# A helical minibinder against a Marinobacter WYL domain protein

The starting design was a 90-residue minibinder that laid its second and third helices against a WYL domain-containing protein from Marinobacter. All structures and changes in binding described here were predicted by computation, and none was checked by experiment.

Target sequence: MYRDFKTTLELILAVLENDNLTSEQLRERFAGMPDRTFKRHMATARKHGAQMECVADSRGRYTWICRNRRQIETRVRTWVIFERERTLVGESQLDLLHQAL

Starting binder: SKRERLLAALRVVKVQLKEAAESLKRLLPYAAPEDREIVENAIELAKILVEFADKAEGDDEEDMEDLLDEMKSFVVKGRQKIREIIEANQ

A model of the two together, with the target as the first chain:
């Protein structure tokens, strides 16, 4: 389901924007996401190239990082740009898509 | 029915999406160095959207509408990038 993929993208962004969050903290940001659902989203993130790892910090607390931060940040932001935007220049191209419907 | 219309639209836009992605693949060597990673990531998004479109018969109408909107946005943005690459190399 495409909605699940959008949630996975948001989870990746949360890890990228908020270094050192635990699984519990991430799940809380997503309306108390069930552990099974959280694990599914992390698997989906890895399928799409995010090197997501849960690692111990200096106090032994397990927090999430993305090892290929630069690569995956560029990828996800490209996808967000493609997700949203009509542009003033693109209005004639929208007319062509109109013919497809 | 609305469901039948959505599935038909998904099939049409899927073709347009694949065509835009194939054009981006052929144009990748001509893209400016600073744009190549962006074009590669766009091609990968197109593959993901095609996979969802192939499975759309199992989705509810709201998911189909969201997917269709994303696919249409990709086609617009992809065609714009294709034009930019071609024009930069004339």
């Amino acid at each position: 389901m495409y909605r699940d993929f959008k949630t996975t993208l948001e989870l990746i962004l949360a890890v990228l924007e908020n270094d050192n969050l635990t699984s519990e903290q991430l799940r809380e940001r997503f309306a108390g996401m069930p552990d099974r659902t959280f694990k599914r989203h992390m698997a989906t993130a890895r399928k799409h190239g995010a090197q997501m790892e849960c690692v111990a910090d200096s106090r032994g607390r397990y927090t999430w990082i993305c090892r290929n931060r630069r690569q995956i940040e560029t990828r996800v932001r490209t996808w967000v740009i493609f997700e949203r935007e009509r542009t003033l220049v693109g209005e004639s191209q929208l007319d062509l898509l109109h013919q497809a419907l | 029915s609305k469901r039948e219309r959505l599935l038909a639209a998904l099939r049409v836009v899927k073709v347009q999406l694949k065509e835009a992605a194939e054009s981006l693949k052929r144009l990748l060597p001509y893209a400016a160095p600073e744009d190549r990673e962006i074009v590669e990531n766009a091609i990968e998004l197109a593959k993901i959207l095609v996979e969802f479109a192939d499975k759309a018969e199992g989705d509810d109408e709201e998911d189909m509408e969201d997917l269709l909107d994303e696919m249409k946005s990709f086609v617009v943005k992809g065609r714009q990038k294709i034009r930019e690459i071609i024009e930069a190399n004339q």

Along helix 2, binder N41 hydrogen-bonded to target R75 and W79, while binder L45, I48, L49 and F52 covered an aromatic patch formed by target Y2, F5, W79 and F82. Binder D60, E62 and D63 made salt bridges with target R3. Farther along helix 3, binder F74 rested on target F82, and binder V76 on target L94 and L97. Each mutant was compared with its parent, the best design up to that point.

## The aromatic patch and its surroundings

The first mutant combined L49E, D63G and G78Y, and gave a predicted loss of binding. Binder L49 had lain against target Y2, D63 had paired with target R3, and G78 had grazed target F82. The mutant could not be placed reliably, so blaming a buried charge, a lost salt bridge or crowding would be conjecture.

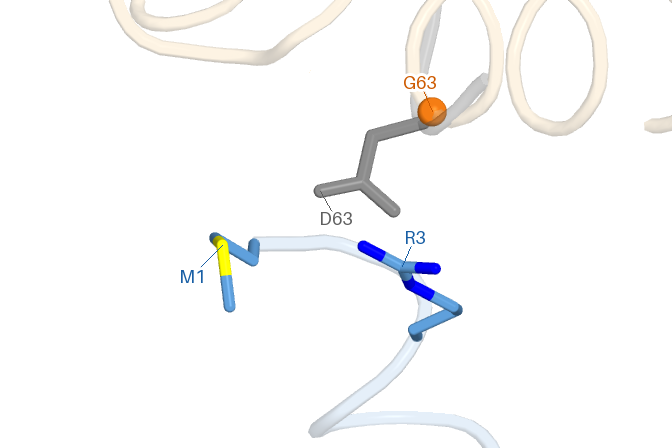
D63G laid onto the parent's pose near target M1 and R3, with the old side chain gray, the new one orange and target residues blue. Each close-up shows one of several predicted models, with close polar atoms joined by dashes; a bond that most other predictions lack is treated as absent in the text.

With A9L, E44F and L67Q, predicted affinity decreased. Binder A9 and E44 had only brushed the target, whereas L67 had packed against target Y2. A polar glutamine may suit that ring less well, but no dependable pose emerged to show it.

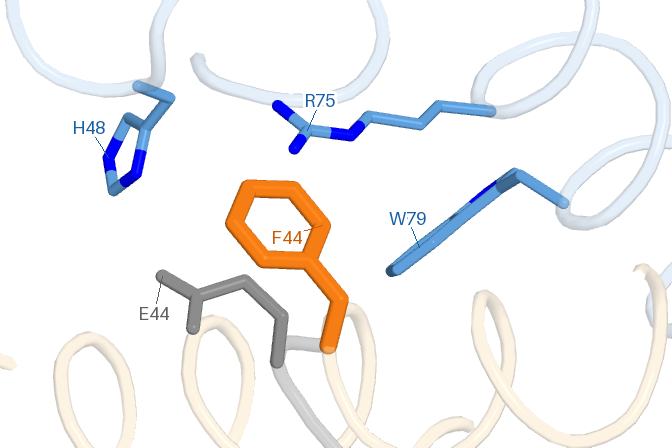
E44F beside target H48, R75 and W79.

The E37N, I48T and V76S mutant ranked lower. Binder E37 had touched target T74, I48 had fitted among target F5, H48 and W79, and V76 had met target L94 and L97. The new arrangement was uncertain, though smaller, polar side chains would plausibly cover the hydrophobic sites poorly.

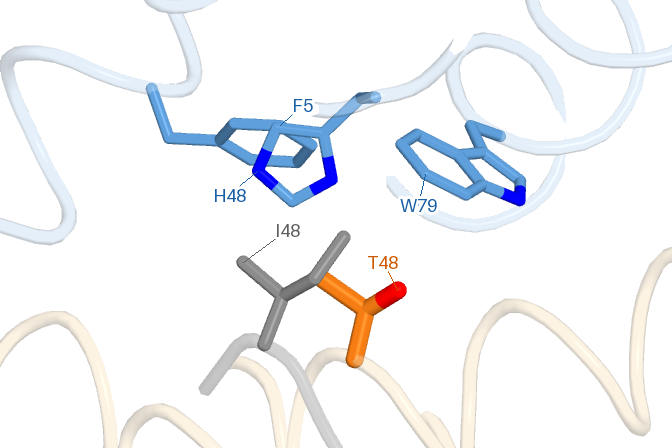
I48T among target F5, H48 and W79.

Together, L45W, D69P and K81I produced a large predicted gain. Where the leucine had contacted target W79 and F82, the broader tryptophan reached target Y2, F5, L9, W79 and E83. Binder I81 packed against target F82, Q93 and L94, whereas the lysine had found no lasting partner. Position 69 made no stable contact before or after.

The binder also shifted, bringing its D35 to target L94 and H98 and its I38 to target L97. It gave up the N41 hydrogen bond to target R75 and the D60 and D63 salt bridges to target R3. Greater hydrophobic burial probably outweighed these losses, although no single replacement can take the credit. This mutant became the parent.

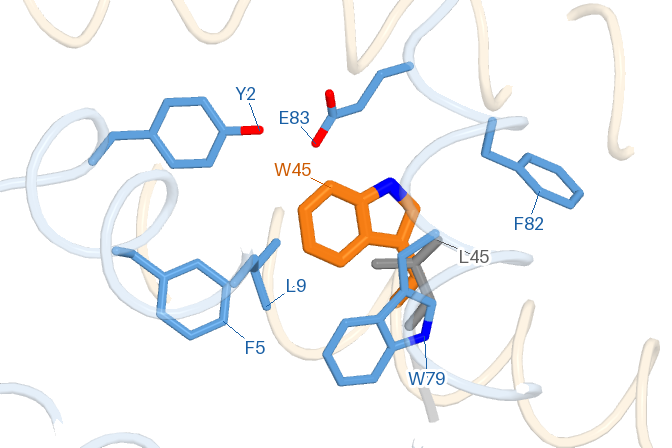
L45W with target Y2, F5, L9, W79, F82 and E83.

Adding I48L, F52M and D60N was predicted to diminish binding sharply. Binder I48 had lain on target F5 and W79, F52 had covered target M1, Y2 and F5, and D60 had scarcely reached target M1. Leucine and methionine are still hydrophobic, so shape may matter here, but there was no trustworthy pose to inspect.

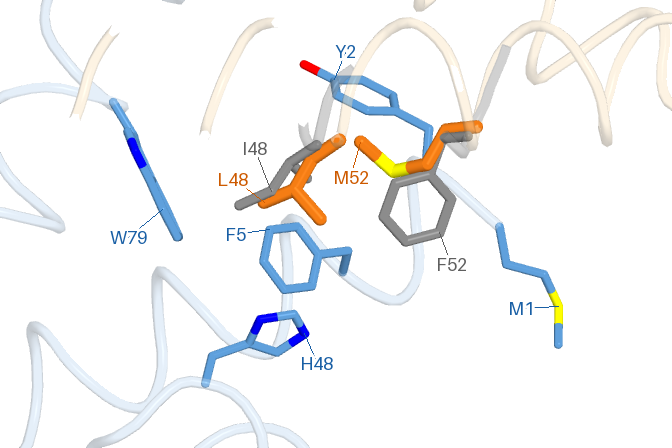
F52M and I48L near target M1, Y2, F5, H48 and W79.

F74Y alone caused a large predicted loss. The phenylalanine had packed against target F82, and the tyrosine mutant had no well-defined placement. The added hydroxyl may have lacked either room or a hydrogen-bonding partner.

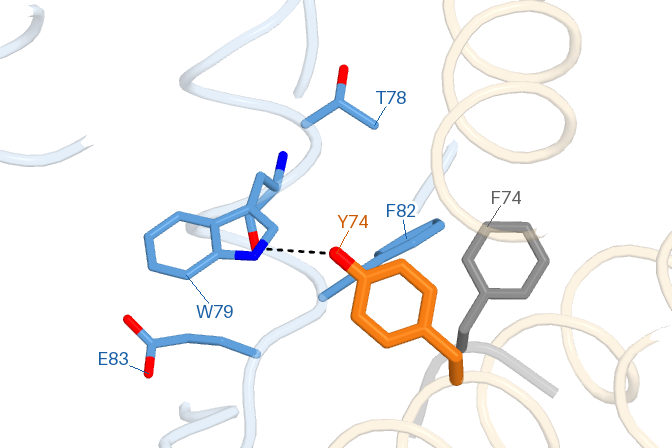
F74Y beside target T78, W79, F82 and E83.

## The polar rim and the target's termini

Predicted binding was much weaker with D35F, N41H and K77E. In the parent, binder D35 had hydrogen-bonded to target H98, N41 had nestled against target R75 and T78, and K77 had bonded to the backbone of target I81. The replacements could have disturbed any of these, and the model was too uncertain to say which.

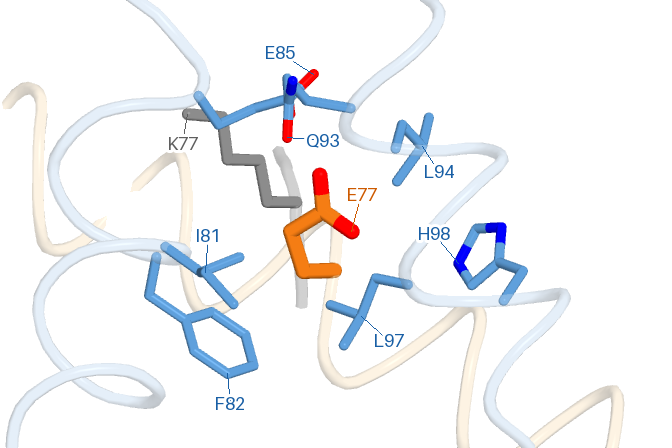
K77E with target I81, F82, E85, Q93, L94, L97 and H98.

The single replacement D63N ranked far lower. The aspartate had touched target M1 and Y2 and hydrogen-bonded to the Y2 backbone, while the asparagine kept only the M1 contact. The binder moved toward target R86, and its D35 and I38 let go of target L94, L97 and H98. A carboxylate accepts backbone hydrogen bonds better than an amide does, and may have held the whole binder in register.

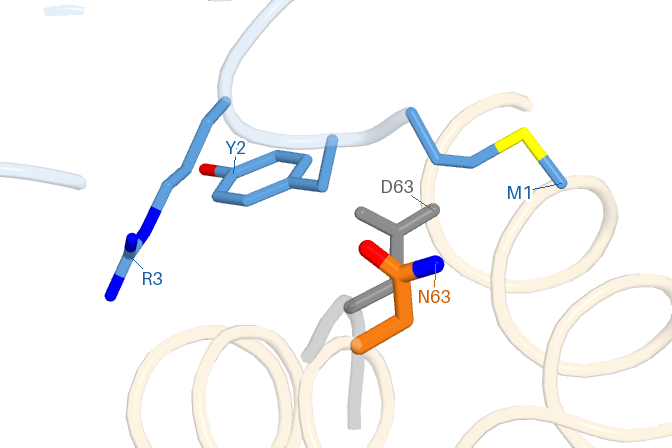
D63N next to target M1, Y2 and R3.

For E34Q, F74S and E84T, predicted affinity decreased greatly. Binder Q34 gained packing on target H98, but S74 hardly reached target F82. Binder T84 lacked the glutamate's hydrogen bonds to target S92 and the backbone of target Q93 and L94, and binder E70 lost its bonds to target Y2 and K6. The shortening at 74 and 84 seems the likeliest cause.

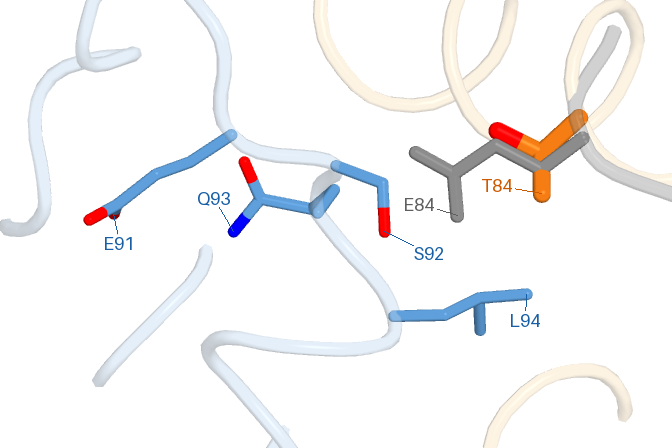
E84T beside target E91, S92, Q93 and L94.

The mutant carrying F52L, D66E and E70R showed a predicted loss. Binder L52 and E66 kept their predecessors' partners. Binder R70 gained a salt bridge with target E85, but put positive charge near target K6, with which the glutamate had paired. Packing also thinned, as binder W45 left target L9 and binder L49 left target Y2. Either effect could have contributed.

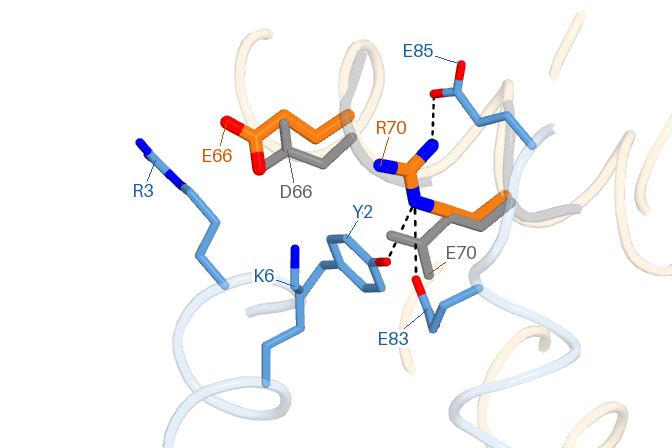
E70R and D66E with target Y2, R3, K6, E83 and E85.

## Along the target helix bearing T74, W79 and F82

N41S was predicted to weaken binding greatly. Serine preserved the packing on target R75 and T78 and the backbone hydrogen bond with target W79, so the local contacts did not explain the result. Farther off, binder D35 and I38 lost their hold on target L94, L97 and H98.

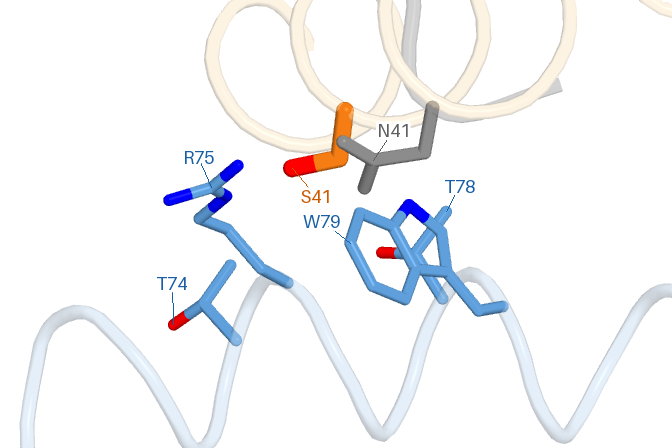
N41S alongside target T74, R75, T78 and W79.

With E37Q, the design ranked far below its parent. The glutamate had simply leaned on target T74, and the mutant yielded no reliable complex. Glutamine is nearly the same size, which points to a role for the charge, though that contact does not account for it.

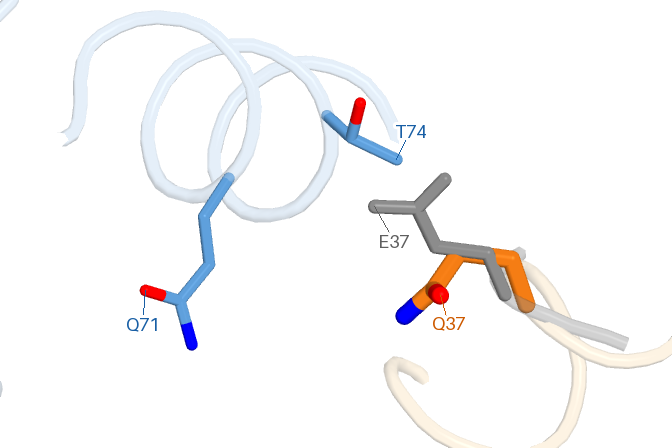
E37Q near target Q71 and T74.

E70D decreased predicted affinity. Like the glutamate, the aspartate bonded to target Y2 and K6 and sat close to the negative charge of target E83. It added a salt bridge to target R86, but the binder shifted and its D35 and I38 came away from target L94, L97 and H98. The shorter acid may have satisfied its partners by pulling the binder out of position.

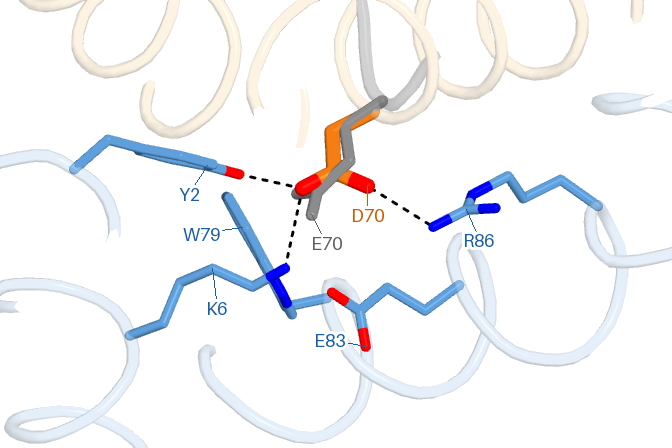
E70D with target Y2, K6, W79, E83 and R86, the parent laid onto the new pose.

Combining W45F, E70D and Q80R gave weaker predicted binding. Binder F45 touched only target R75 and W79, without the tryptophan's reach to target Y2, F5 and L9. Binder D70 stayed near target E83, and R80 lost the glutamine's packing on target Q93. The pose shifted with the same losses at binder D35 and I38 seen for E70D alone, so the cost of the smaller ring could not be separated out.

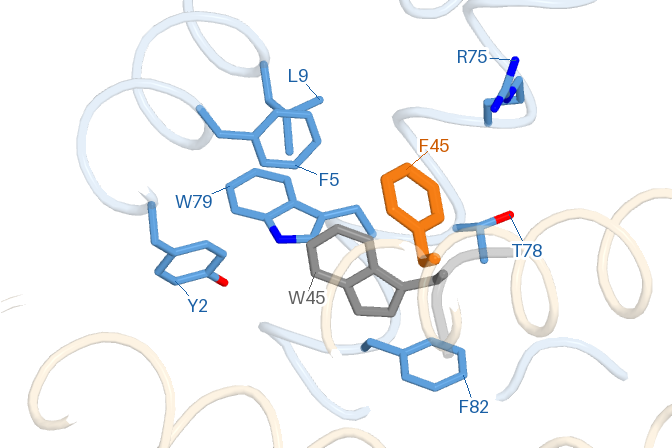
W45F among target Y2, F5, L9, R75, T78, W79 and F82.

F74P led to a steep predicted loss. Proline removed the ring that had rested on target F82 and may also have distorted helix 3, since it cannot donate a backbone hydrogen bond. No convincing pose was found.

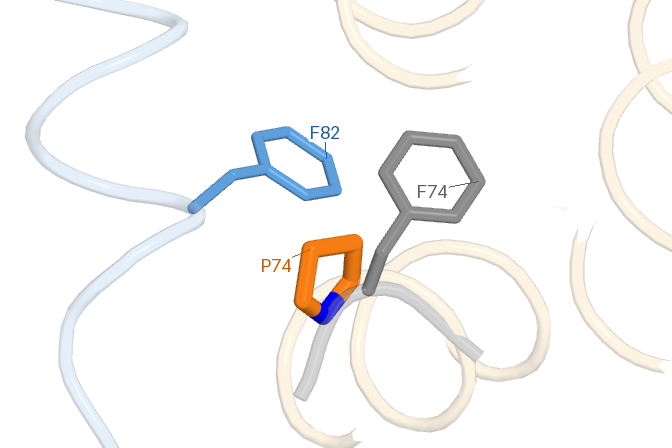
F74P laid onto the parent's pose beside target F82.

The N41T, S73D and F74Y mutant ranked much lower. Binder N41 had contacted target R75 and T78, S73 had hydrogen-bonded to the backbone of target F82, and F74 had packed on that same residue. The new geometry was unresolved, but F74Y had already been enough for a large loss by itself.

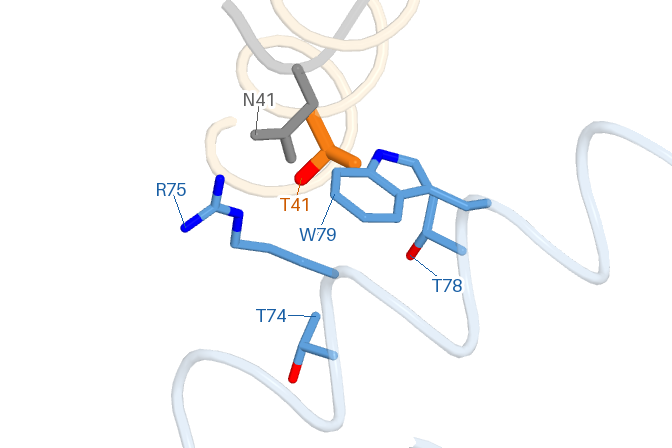
N41T with target T74, R75, T78 and W79.

E70A was predicted to boost binding. Alanine gave up the hydrogen bond to target Y2 and the salt bridge with target K6, making only glancing contact with target Y2 and E83. It also removed the negative charge beside target E83. This site lies near both an acid and a base, and glutamate, aspartate and arginine had each met a like charge there, so a small neutral residue may have been the better compromise. E70A was carried into the new parent.

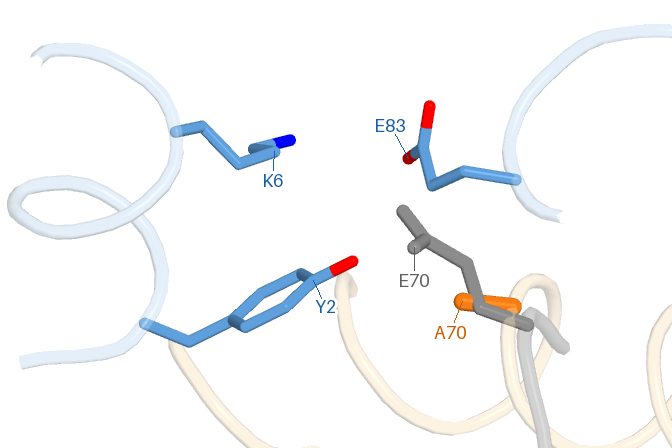
E70A beside target Y2, K6 and E83.

On that background, E37D, I38R and A42R greatly decreased predicted affinity. Binder E37 had by now formed a salt bridge with target R70, which the aspartate failed to keep. Binder I38 had packed on target L97, H98 and L101, whereas R38 merely skimmed target F82. Binder R42 stayed on target F82 and paired with target E85, but the pose moved and binder D35 lost target L94 and H98. The new salt bridge apparently could not repay the lost contacts.

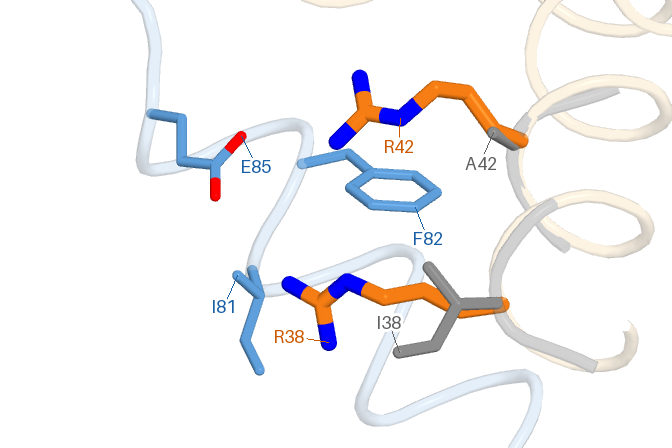
I38R and A42R near target I81, F82 and E85, the parent laid onto the new pose.

## The interface as a whole

The best design carried L45W, D69P, E70A and K81I, and its predicted binding was far stronger than that of the start, with a confidently modelled interface.

Final binder: SKRERLLAALRVVKVQLKEAAESLKRLLPYAAPEDREIVENAIEWAKILVEFADKAEGDDEEDMEDLLPAMKSFVVKGRQIIREIIEANQ

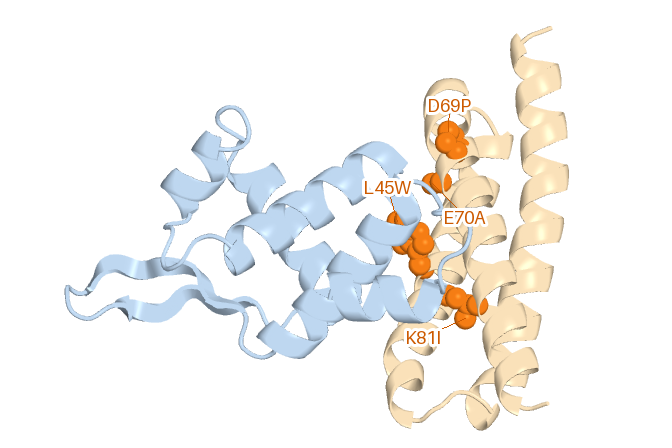
The final complex, with the target pale blue, the binder pale orange and the side chains that differ from the start as orange spheres.

The predictions favored broad hydrophobic coverage of target Y2, F5, W79 and F82, supplied by binder W45, I48, L49, F52, F74 and I81. Tryptophan at 45 and isoleucine at 81 arrived together with P69, so their separate shares remain unknown. At binder position 74, phenylalanine was preferred even to tyrosine.

Around that core, single replacements supported keeping the binder's acids E37 and D63 and its amide N41, and placing a small neutral side chain at 70. The best models also held the target's C-terminal stretch, through hydrogen bonds from binder D35 and E84 and packing from binder I38. The predictions disfavored charge at binder position 70, proline at 74, and combinations that put polar residues on hydrophobic contacts. Mutants that gained a salt bridge while sliding away from target L94, L97 and H98 consistently ranked lower.